Fitting an antibody Fv to a HIT family protein

This site on a HIT family protein poses a mixed chemical problem. A strand offers greasy valine and leucine side chains along with polar backbone groups, while a nearby helix carries glutamates, arginine and lysine close together. A binder has to cover the nonpolar surface while finding partners for the polar groups it takes away from water.

Target sequence: MNCPFCTLPKERIVLSNSFGLVIRDGYPISPGHTLVIPHRHIGSFFELEPDERDSLFLLLEESKRGLDKEFQPDGYNIGINDGPSAGQTVPHLHIHLIPRYKYDQEDPRDGVRWIIPEKAKYWTS

Starting Fv: VH: EVQLQQSGPELVKPGASVKMSCKASGYTFTSNLSNWVKQSHGKSLEWIGRINLFNDKTFYNQKFKGKATLTVDKSSRTAHMELRSLTSADSALYFCVRGSTFDSFAFNYWGQGTTVTVSS VL: DILLTQSPAILSVSPGERVSFSCRASQSVGMELHWYQQRTNGSPRLVIKYISMLMSGIPSRFSGSGSGTDFTLSINSVESEDIADYYCQQLYDDPYTFGGGTKLEIK

Predicted starting complex, target first:
């Protein structure tokens, strides 16, 4: 299997624990865009064992602490593309931690809804 | 092969100021956070503060507020630390420290240190 | 400030012995506990980050463990090149702090 997340160079790894690791995204959409990834090669968030899930959330929390200090973002989007129809292109689970900054979008409202742009806006002003 | 190059040793009189520099050399992918650490006689290590090389934001150990000033020259990619009102207690080895591009927190890269000697 | 207490101040061992360095924090530091090696006249060198993550180029005889407030650096078969001072560090809260260090000596 030729999985880019299974063969990461040590130099790319920010942080690691028993069940997962953290890297900066190779194609960041904002300064500090970060991925939290299980060691085990699994495609879906729903395949995680409880200990794995808890470890990934710890890594997510530690990653946020570091990003807060380096970038001082104003908020975060956290998301998972689970499955091909949700846009997963690498079949190895990765949790996106995306720092957001004041004025990085004209209207940031309900950011997650914009995964289907034509249905995202439900407000008039 | 990542190197943080610090300016050379300083011999200074009490009451003076000294400004030292730290520059990433070669083909370097370091973080935006530049940290400074004092190593005193007897080996103790103390964090002085950090500066974000991108936005100039600084955070200081309260012990060093008023003593140390951290600045950056973005055009030359050089971090600076100035120590003012020097006394013999300021005689120490001073390191600049950075993380990697991918791990801004861990202190991956250390300069060689700048020795400051304050003499009468 | 978070106090890091390293013990003992000096470890004196024979080549090939296992050695353990202790670091105790005055409060929880999460995963933000890191270990440095400093040889005479050298700069500190990061050997373990985030409690147990071994850095590239560090021999596999080094390991780290612990949680909460109690942390351990271990060398499972000491070699002469391991003679150095060893420091723990927390990066959890400002100001960042270091332990007082433990000197490793070979008998």
């Amino acid at each position: 299997m030729n999985c880019p997340f299974c063969t990461l160079p040590k130099e790319r790894i920010v942080l690691s624990n028993s069940f997962g690791l953290v890297i900066r995204d190779g194609y960041p959409i904002s300064p500090g865009h970060t991925l939290v990834i299980p060691h085990r090669h699994i495609g879906s968030f729903f395949e995680l064992e409880p200990d794995e899930r808890d470890s990934l959330f710890l890594l997510l929390e530690e990653s946020k602490r570091g990003l807060d200090k380096e970038f001082q973002p104003d908020g975060y989007n956290i998301g998972i593309n689970d499955g091909p129809s949700a846009g997963q292109t690498v079949p190895h689970l990765h949790i996106h931690l995306i720092p957001r900054y004041k004025y990085d979008q004209e209207d940031p409202r309900d950011g997650v809804r914009w995964i289907i742009p034509e249905k995202a806006k439900y407000w008039t002003s | 092969e990542v190197q943080l190059q610090q300016s050379g040793p300083e011999l200074v009189k009490p009451g003076a100021s000294v400004k030292m520099s730290c520059k990433a050399s070669g083909y370097t992918f370091t973080s935006n956070l530049s940290n400074w650490v004092k190593q005193s006689h007897g080996k103790s290590l103390e964090w002085i503060g950090r500066i974000n090389l991108f936005n100039d934001k600084t955070f200081y150990n309260q012990k060093f507020k008023g003593k140390a000033t951290l600045t950056v020259d973005k055009s030359s990619r050089t971090a600076h630390m100035e120590l003012r009102s020097l006394t013999s207690a300021d005689s120490a080895l001073y390191f600049c420290v950075r993380g990697s591009t991918f791990d801004s927190f861990a202190f991956n890269y250390w300069g060689q240190g700048t020795t400051v000697t304050v003499s009468s | 400030d978070i106090l890091l207490t390293q013990s003992p101040a000096i470890l004196s061992v024979s080549p090939g012995e296992r050695v353990s360095f202790s670091c105790r924090a005055s409060q929880s530091v999460g995963m933000e506990l890191h270990w440095y090696q400093q040889r005479t006249n050298g700069s500190p060198r990061l050997v373990i980050k985030y409690i147990s993550m071994l850095m590239s180029g560090i021999p596999s005889r080094f390991s780290g463990s612990g949680s909460g407030t109690d942390f351990t650096l271990s060398i499972n078969s000491v070699e002469s090149e391991d003679i150095a001072d060893y420091y723990c560090q927390q990066l959890y809260d400002d100001p960042y702090t270091f332990g007082g260090g433990t000197k490793l000596e070979i008998k």

All structures and binding outcomes here are computational estimates, and none has been measured. H: and L: mark the binder's heavy and light chains, and residues without a prefix belong to the target. Numbering is sequential along each chain and follows no antibody scheme.

In the starting model, the heavy chain gathers around Glu70 and reaches across to Arg12 and Val14. The light chain covers Ile13 to Ser16 and the helix face bearing Glu62, Arg65 and Lys69. Each round modifies the best design so far, the incumbent, and is compared with it.

1. H:p.Asp103Lys, in CDR-H3, is expected to reduce affinity. The aspartate rests against Val14, whereas the lysine variant cannot be placed reliably on the target. Either the added length or the reversed charge could be responsible, and the starting design stays.

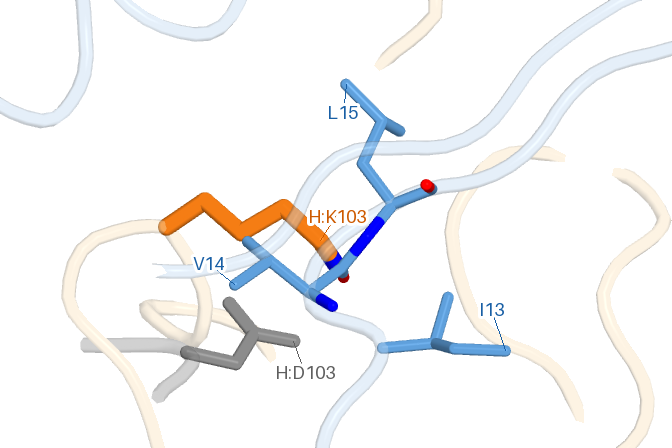
H:p.Asp103Lys laid onto the earlier design's pose, with the old side chain gray, the new one orange, and target Ile13, Val14 and Leu15 blue. Only one of the repeated predictions is pictured each time, with dashes for its possible hydrogen bonds; the text follows the consensus of the predictions, so the two can differ.

2. H:p.Arg50Lys, in CDR-H2, ranks lower and is dropped. The arginine only grazes Lys69, yet the variant has no dependable binding pose. Both side chains are positive, so arginine's reach or shape may matter, though so faint a contact explains little.

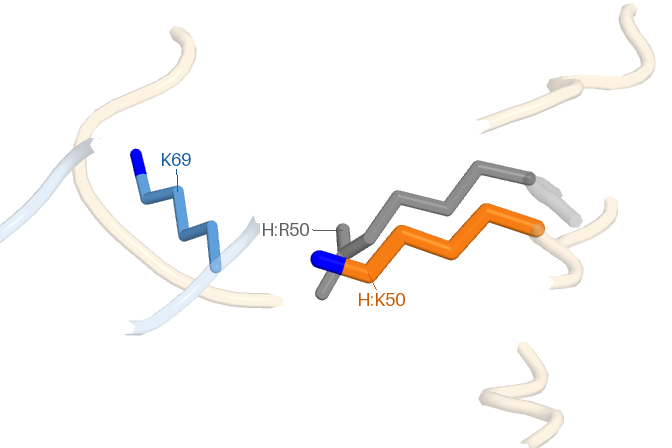
H:p.Arg50Lys beside target Lys69.

3. H:p.Phe105Leu, in CDR-H3, is expected to enhance affinity and is carried forward. Leucine lies against Gly66 and Lys69, just as phenylalanine does. Glycine leaves the helix backbone exposed here, and a smaller branched side chain may settle onto that surface more easily than a rigid ring.

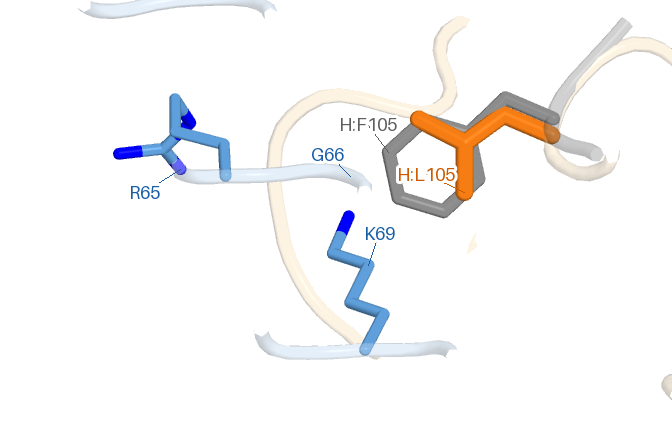
H:p.Phe105Leu with target Arg65, Gly66 and Lys69.

4. H:p.Arg50Tyr, L:p.Tyr92Trp and L:p.Asp94Leu together are predicted to be damaging and are discarded. In the incumbent, L:Tyr92 of CDR-L3 leans on Arg65 and hydrogen-bonds through its backbone to Arg65 and Lys69, while the other two residues skim Lys69. The variant yields no trustworthy pose. More hydrophobic surface may suit this charged patch poorly, but no single substitution can be blamed.

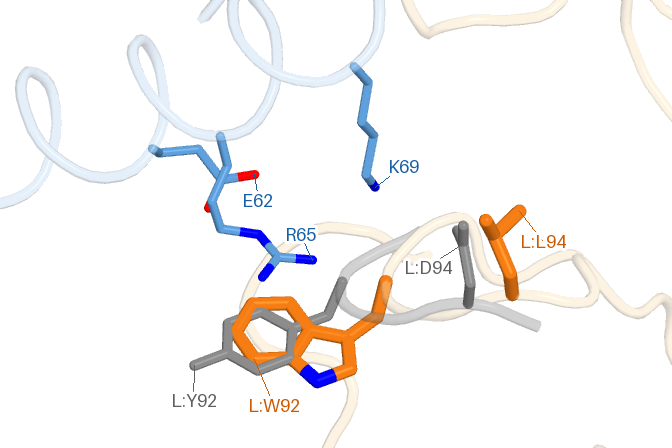
L:p.Tyr92Trp and L:p.Asp94Leu with target Glu62, Arg65 and Lys69.

5. L:p.Lys49Trp, in the framework, ranks far lower, so lysine stays. It hydrogen-bonds to the backbone of Ile13 and Val14, and with tryptophan no convincing complex emerges. A flexible amine suits exposed backbone carbonyls, which a bulky indole probably cannot reach in the same way.

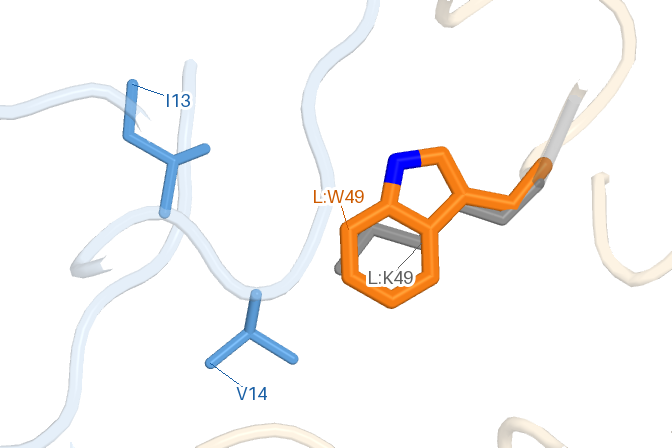
L:p.Lys49Trp laid onto the earlier design's pose, beside target Ile13 and Val14.

6. H:p.Asn32Arg, in CDR-H1, is predicted to be advantageous and gives a new incumbent. By this stage the asparagine only brushes Glu70, whereas arginine lies against both Glu70 and Phe71. Its length and its positive charge near a glutamate plausibly help, although no salt bridge is seen. Elsewhere, L:Met31 gains contact with Leu58 and Glu62, and L:Glu32 stops pressing on Glu62.

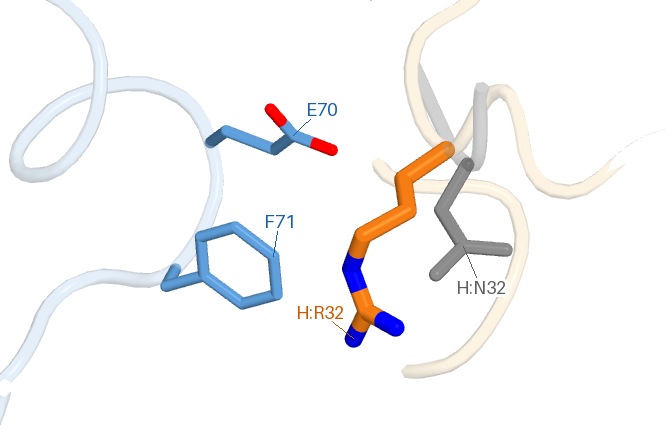
H:p.Asn32Arg with target Glu70 and Phe71.

7. L:p.Leu91Ser, in CDR-L3, is predicted to be tolerated, ranking about level, and is not adopted. Either residue hydrogen-bonds to Lys69 through its backbone, which may be why the side chain matters little in this exchange. Other contacts shift in both directions.

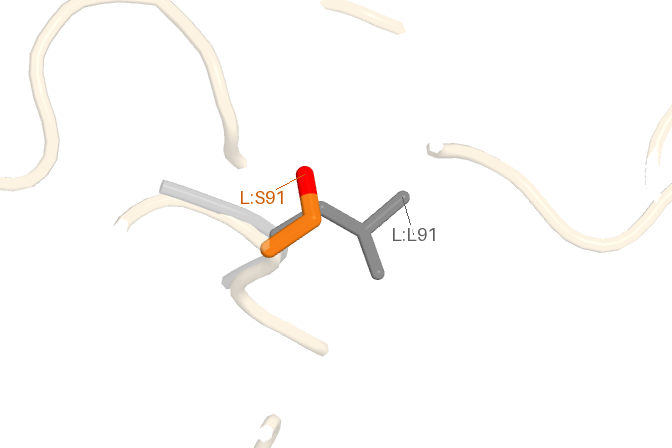
L:p.Leu91Ser, with no target residue near enough to draw.

8. H:p.Arg32Tyr is expected to reduce affinity sharply. Arginine's contacts with Glu70 and Phe71 disappear, and tyrosine finds no lasting partner on the target. L:Met31 also loses its contact with Leu58 and its hydrogen bond to Glu62. Size alone seems insufficient at this position, and the flexible, cationic arginine is retained.

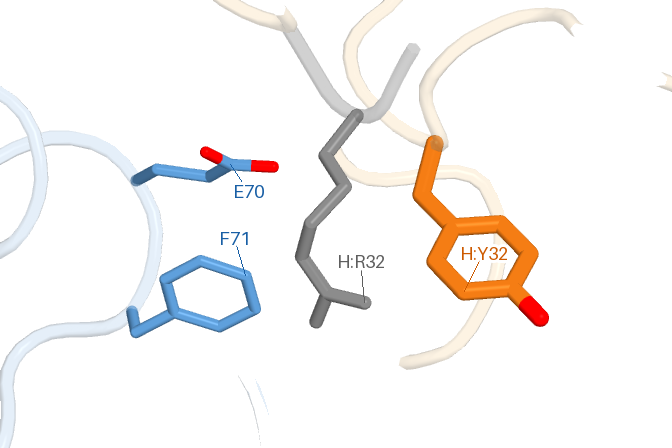
H:p.Arg32Tyr with target Glu70 and Phe71.

9. With L:p.Leu54Glu, in CDR-L2, the ranking is essentially unchanged and the incumbent stands. Both residues sit at the fringe of Lys10. The opposite charges form no salt bridge in the model, perhaps because water satisfies them at this edge.

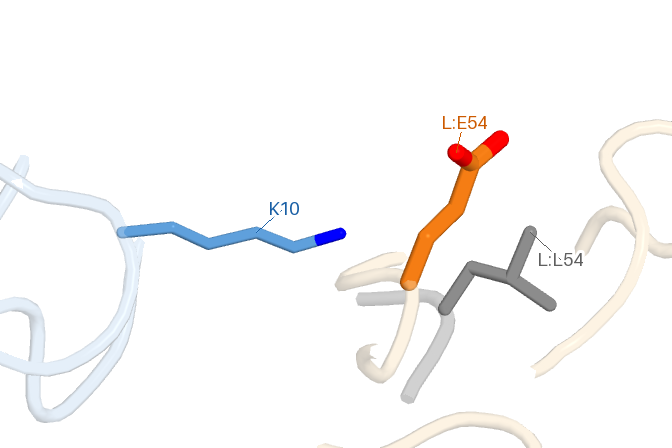
L:p.Leu54Glu beside target Lys10.

10. The combination of H:p.Arg32Asn, H:p.Leu105Phe and H:p.Asn108Asp ranks far lower and is set aside. It reverses both accepted substitutions, which contact Glu70, Phe71, Gly66 and Lys69, and adds an acid at a CDR-H3 position with no stable target contact. The resulting pose is uncertain. The reversions probably contribute, but the aspartate's effect cannot be separated from theirs.

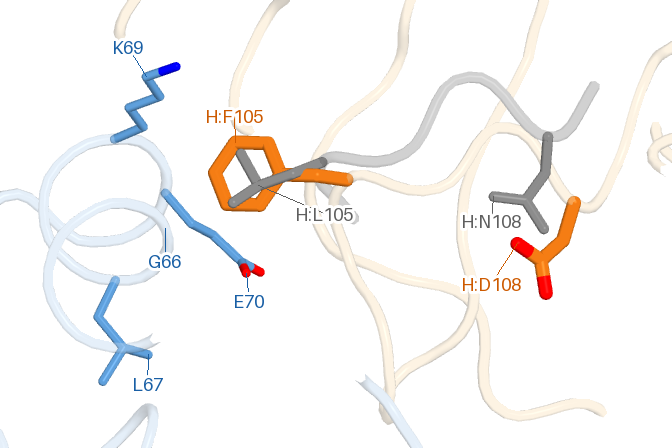
H:p.Leu105Phe and H:p.Asn108Asp with target Gly66, Leu67, Lys69 and Glu70.

11. L:p.Met53Trp, in CDR-L2, is predicted to be severely damaging. Methionine nestles against Ile13 and Leu15, while the variant cannot be positioned with confidence. This nonpolar patch appears to prefer a slim, pliable chain to a broad ring, and methionine remains.

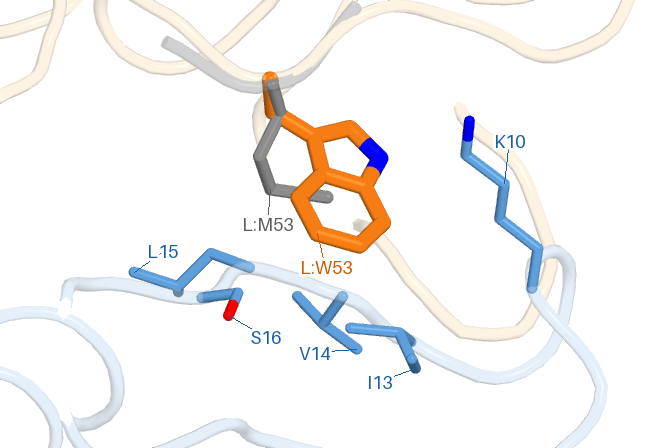
L:p.Met53Trp with target Lys10 and Ile13 to Ser16.

12. L:p.Gly30Tyr, in CDR-L1, ranks lower and is not kept. Glycine scarcely meets Glu62, and tyrosine makes only glancing contact with Glu62 and Arg65. Meanwhile Arg65 loses its salt bridge to L:Asp93 and its hydrogen bond to the L:Tyr92 backbone. The ring seems to disturb its neighbours while offering little in return.

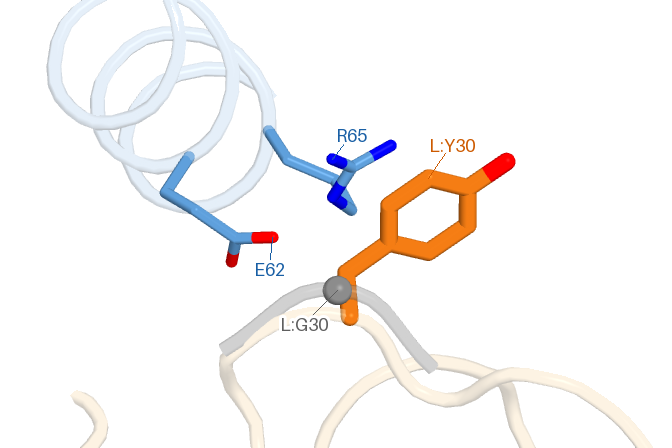
L:p.Gly30Tyr with target Glu62 and Arg65.

13. H:p.Arg50Asn, L:p.Leu91Asp and L:p.Tyr92Arg are jointly expected to reduce affinity greatly, leaving the incumbent in place. All three original residues engage Lys69, and L:Tyr92 also holds Arg65. No reliable pose is found for the variant. Repulsion between the new arginine and these basic residues is possible, but this round does not isolate it.

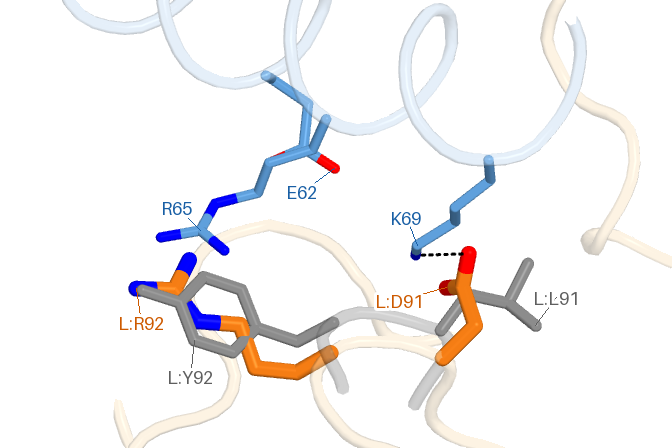
L:p.Tyr92Arg and L:p.Leu91Asp with target Glu62, Arg65 and Lys69.

14. H:p.Leu33Arg, in CDR-H1, is predicted to be damaging and is dropped. Leucine's packing against Glu70 gives way to a hydrogen bond with the Lys69 backbone, and L:Glu32 gains a salt bridge to Lys69. However, H:Asn52 loses its bond to the Glu70 backbone, H:Phe59 leaves Gln72, and L:Met31 loses its bond to Glu62. The new polar contacts apparently do not repay those losses.

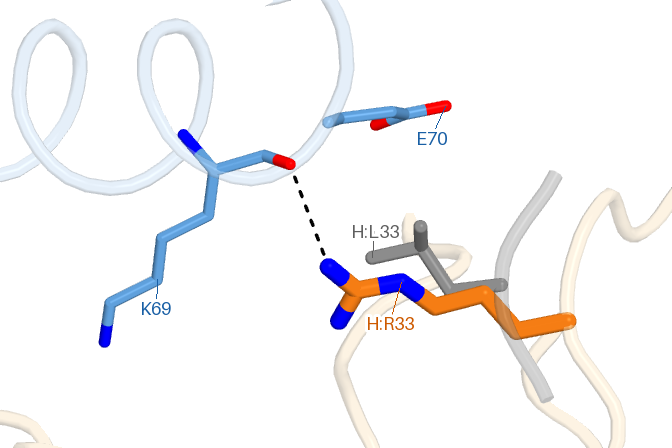
H:p.Leu33Arg with target Lys69 and Glu70.

15. Made together, H:p.Phe102Tyr, L:p.Gly30Ser and L:p.Glu32Ser rank higher, and all three enter the incumbent. The CDR-H3 ring stays against Arg12. Both CDR-L1 serines now hydrogen-bond to Glu62, replacing a marginal glycine contact and a close approach of two negative charges. Swapping repulsion for hydrogen bonds is a plausible explanation, though no substitution can be credited alone. The surroundings also rearrange: Lys69 gains a salt bridge to L:Asp94 but sits near the positive H:Arg50, while the L:Asp93 bridge to Arg65 and backbone bonds from L:Leu91 and L:Tyr92 are lost.

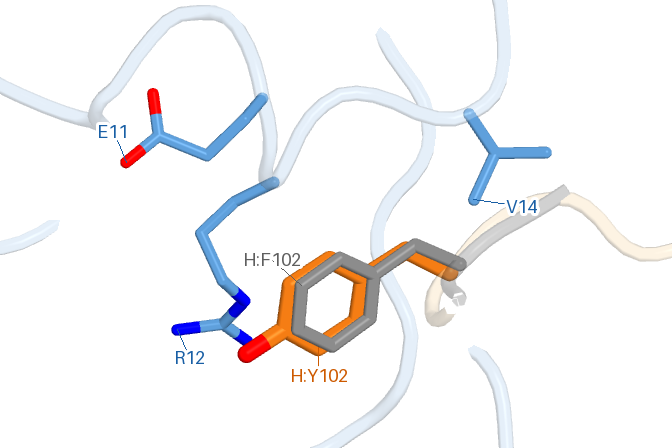
H:p.Phe102Tyr with target Glu11, Arg12 and Val14.

16. H:p.Lys57Asn, H:p.Tyr102Phe and L:p.Ser32Tyr, as a set, rank far lower and are rejected. Locally, each gains contact. Asparagine hydrogen-bonds to Gln72, which lysine hardly reaches, and phenylalanine touches Arg24 as well as Arg12. Tyrosine keeps the bond to Glu62, adds one to its backbone and lies against Glu62 and Arg65. Yet H:Leu105 comes away from Gly66 and Lys69, and H:Phe59 from Gln72, suggesting that these gains cost more valuable packing elsewhere.

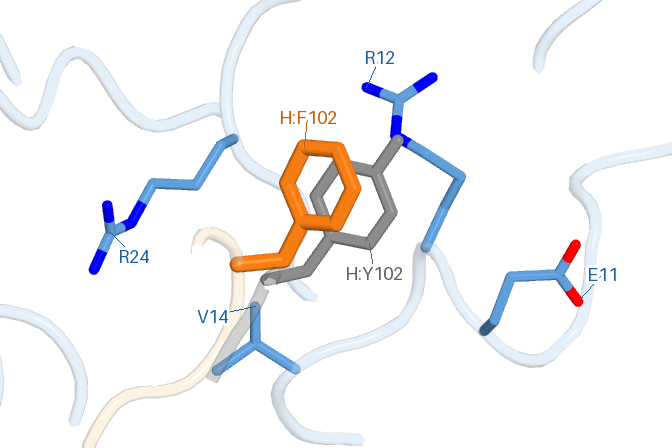
H:p.Tyr102Phe with target Glu11, Arg12, Val14 and Arg24.

17. H:p.Phe29Ser, in CDR-H1, is expected to reduce affinity and is not taken up. Neither residue has a persistent target contact, so the effect is probably indirect, since phenylalanine here commonly supports the loop from within. Some contacts appear nearby, but H:Tyr102 leaves Arg12, H:Phe59 leaves Gln72 and L:Ser30 loses its bond to Glu62.

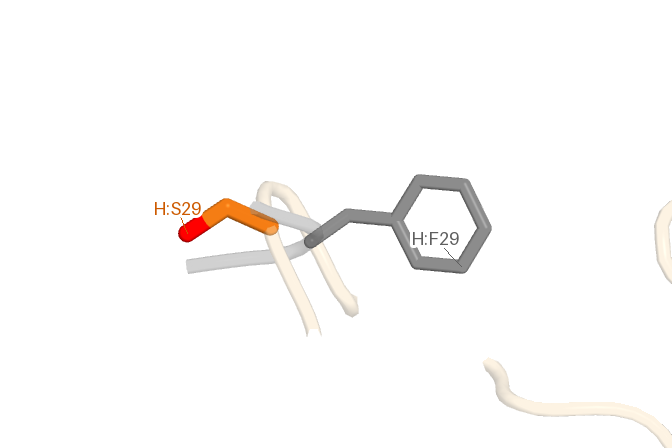
H:p.Phe29Ser, with no target residue near enough to draw.

The best design overall is the one from round 15, carrying H:p.Asn32Arg, H:p.Phe102Tyr, H:p.Phe105Leu, L:p.Gly30Ser and L:p.Glu32Ser. It ranks far higher than the start, and its interface is predicted with moderate confidence.

Final Fv: VH: EVQLQQSGPELVKPGASVKMSCKASGYTFTSRLSNWVKQSHGKSLEWIGRINLFNDKTFYNQKFKGKATLTVDKSSRTAHMELRSLTSADSALYFCVRGSTYDSLAFNYWGQGTTVTVSS VL: DILLTQSPAILSVSPGERVSFSCRASQSVSMSLHWYQQRTNGSPRLVIKYISMLMSGIPSRFSGSGSGTDFTLSINSVESEDIADYYCQQLYDDPYTFGGGTKLEIK

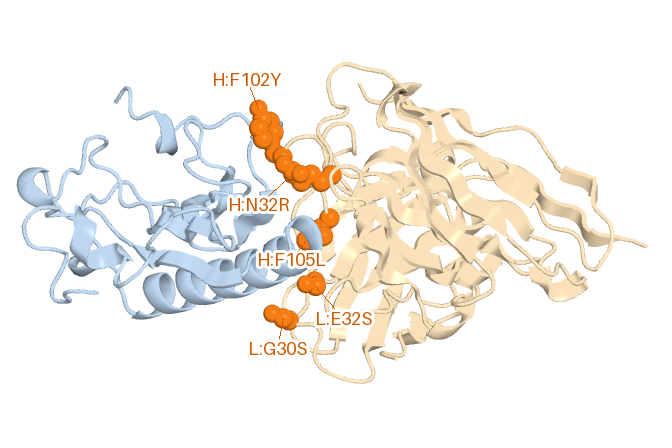
The whole final complex, with the target pale blue, the binder pale orange and the side chains that differ from the start as orange spheres.

Along the helix, the predictions favor a long cationic side chain, H:Arg32, against Glu70 and Phe71, with aliphatic packing from H:Leu33 on Glu70 and from H:Leu105 over Gly66 and Lys69. Near Glu62 they favor the small, neutral hydrogen-bond donors L:Ser30 and L:Ser32, although that evidence comes bundled with the aromatic H:Tyr102 at Arg12. They also support keeping H:Arg50 at Lys69 and, less directly, L:Tyr92 at Arg65 and L:Asp94 at Lys69.

Along the strand, they favor L:Lys49 as a donor to the target backbone, the short acidic H:Asp103 against Val14, and the flexible L:Met53 on Ile13 and Leu15. They argue against putting large rings in place of H:Arg32, L:Ser30, L:Lys49 or L:Met53, against removing the likely loop support of H:Phe29, and against adding polar contacts at the expense of packing that is already there.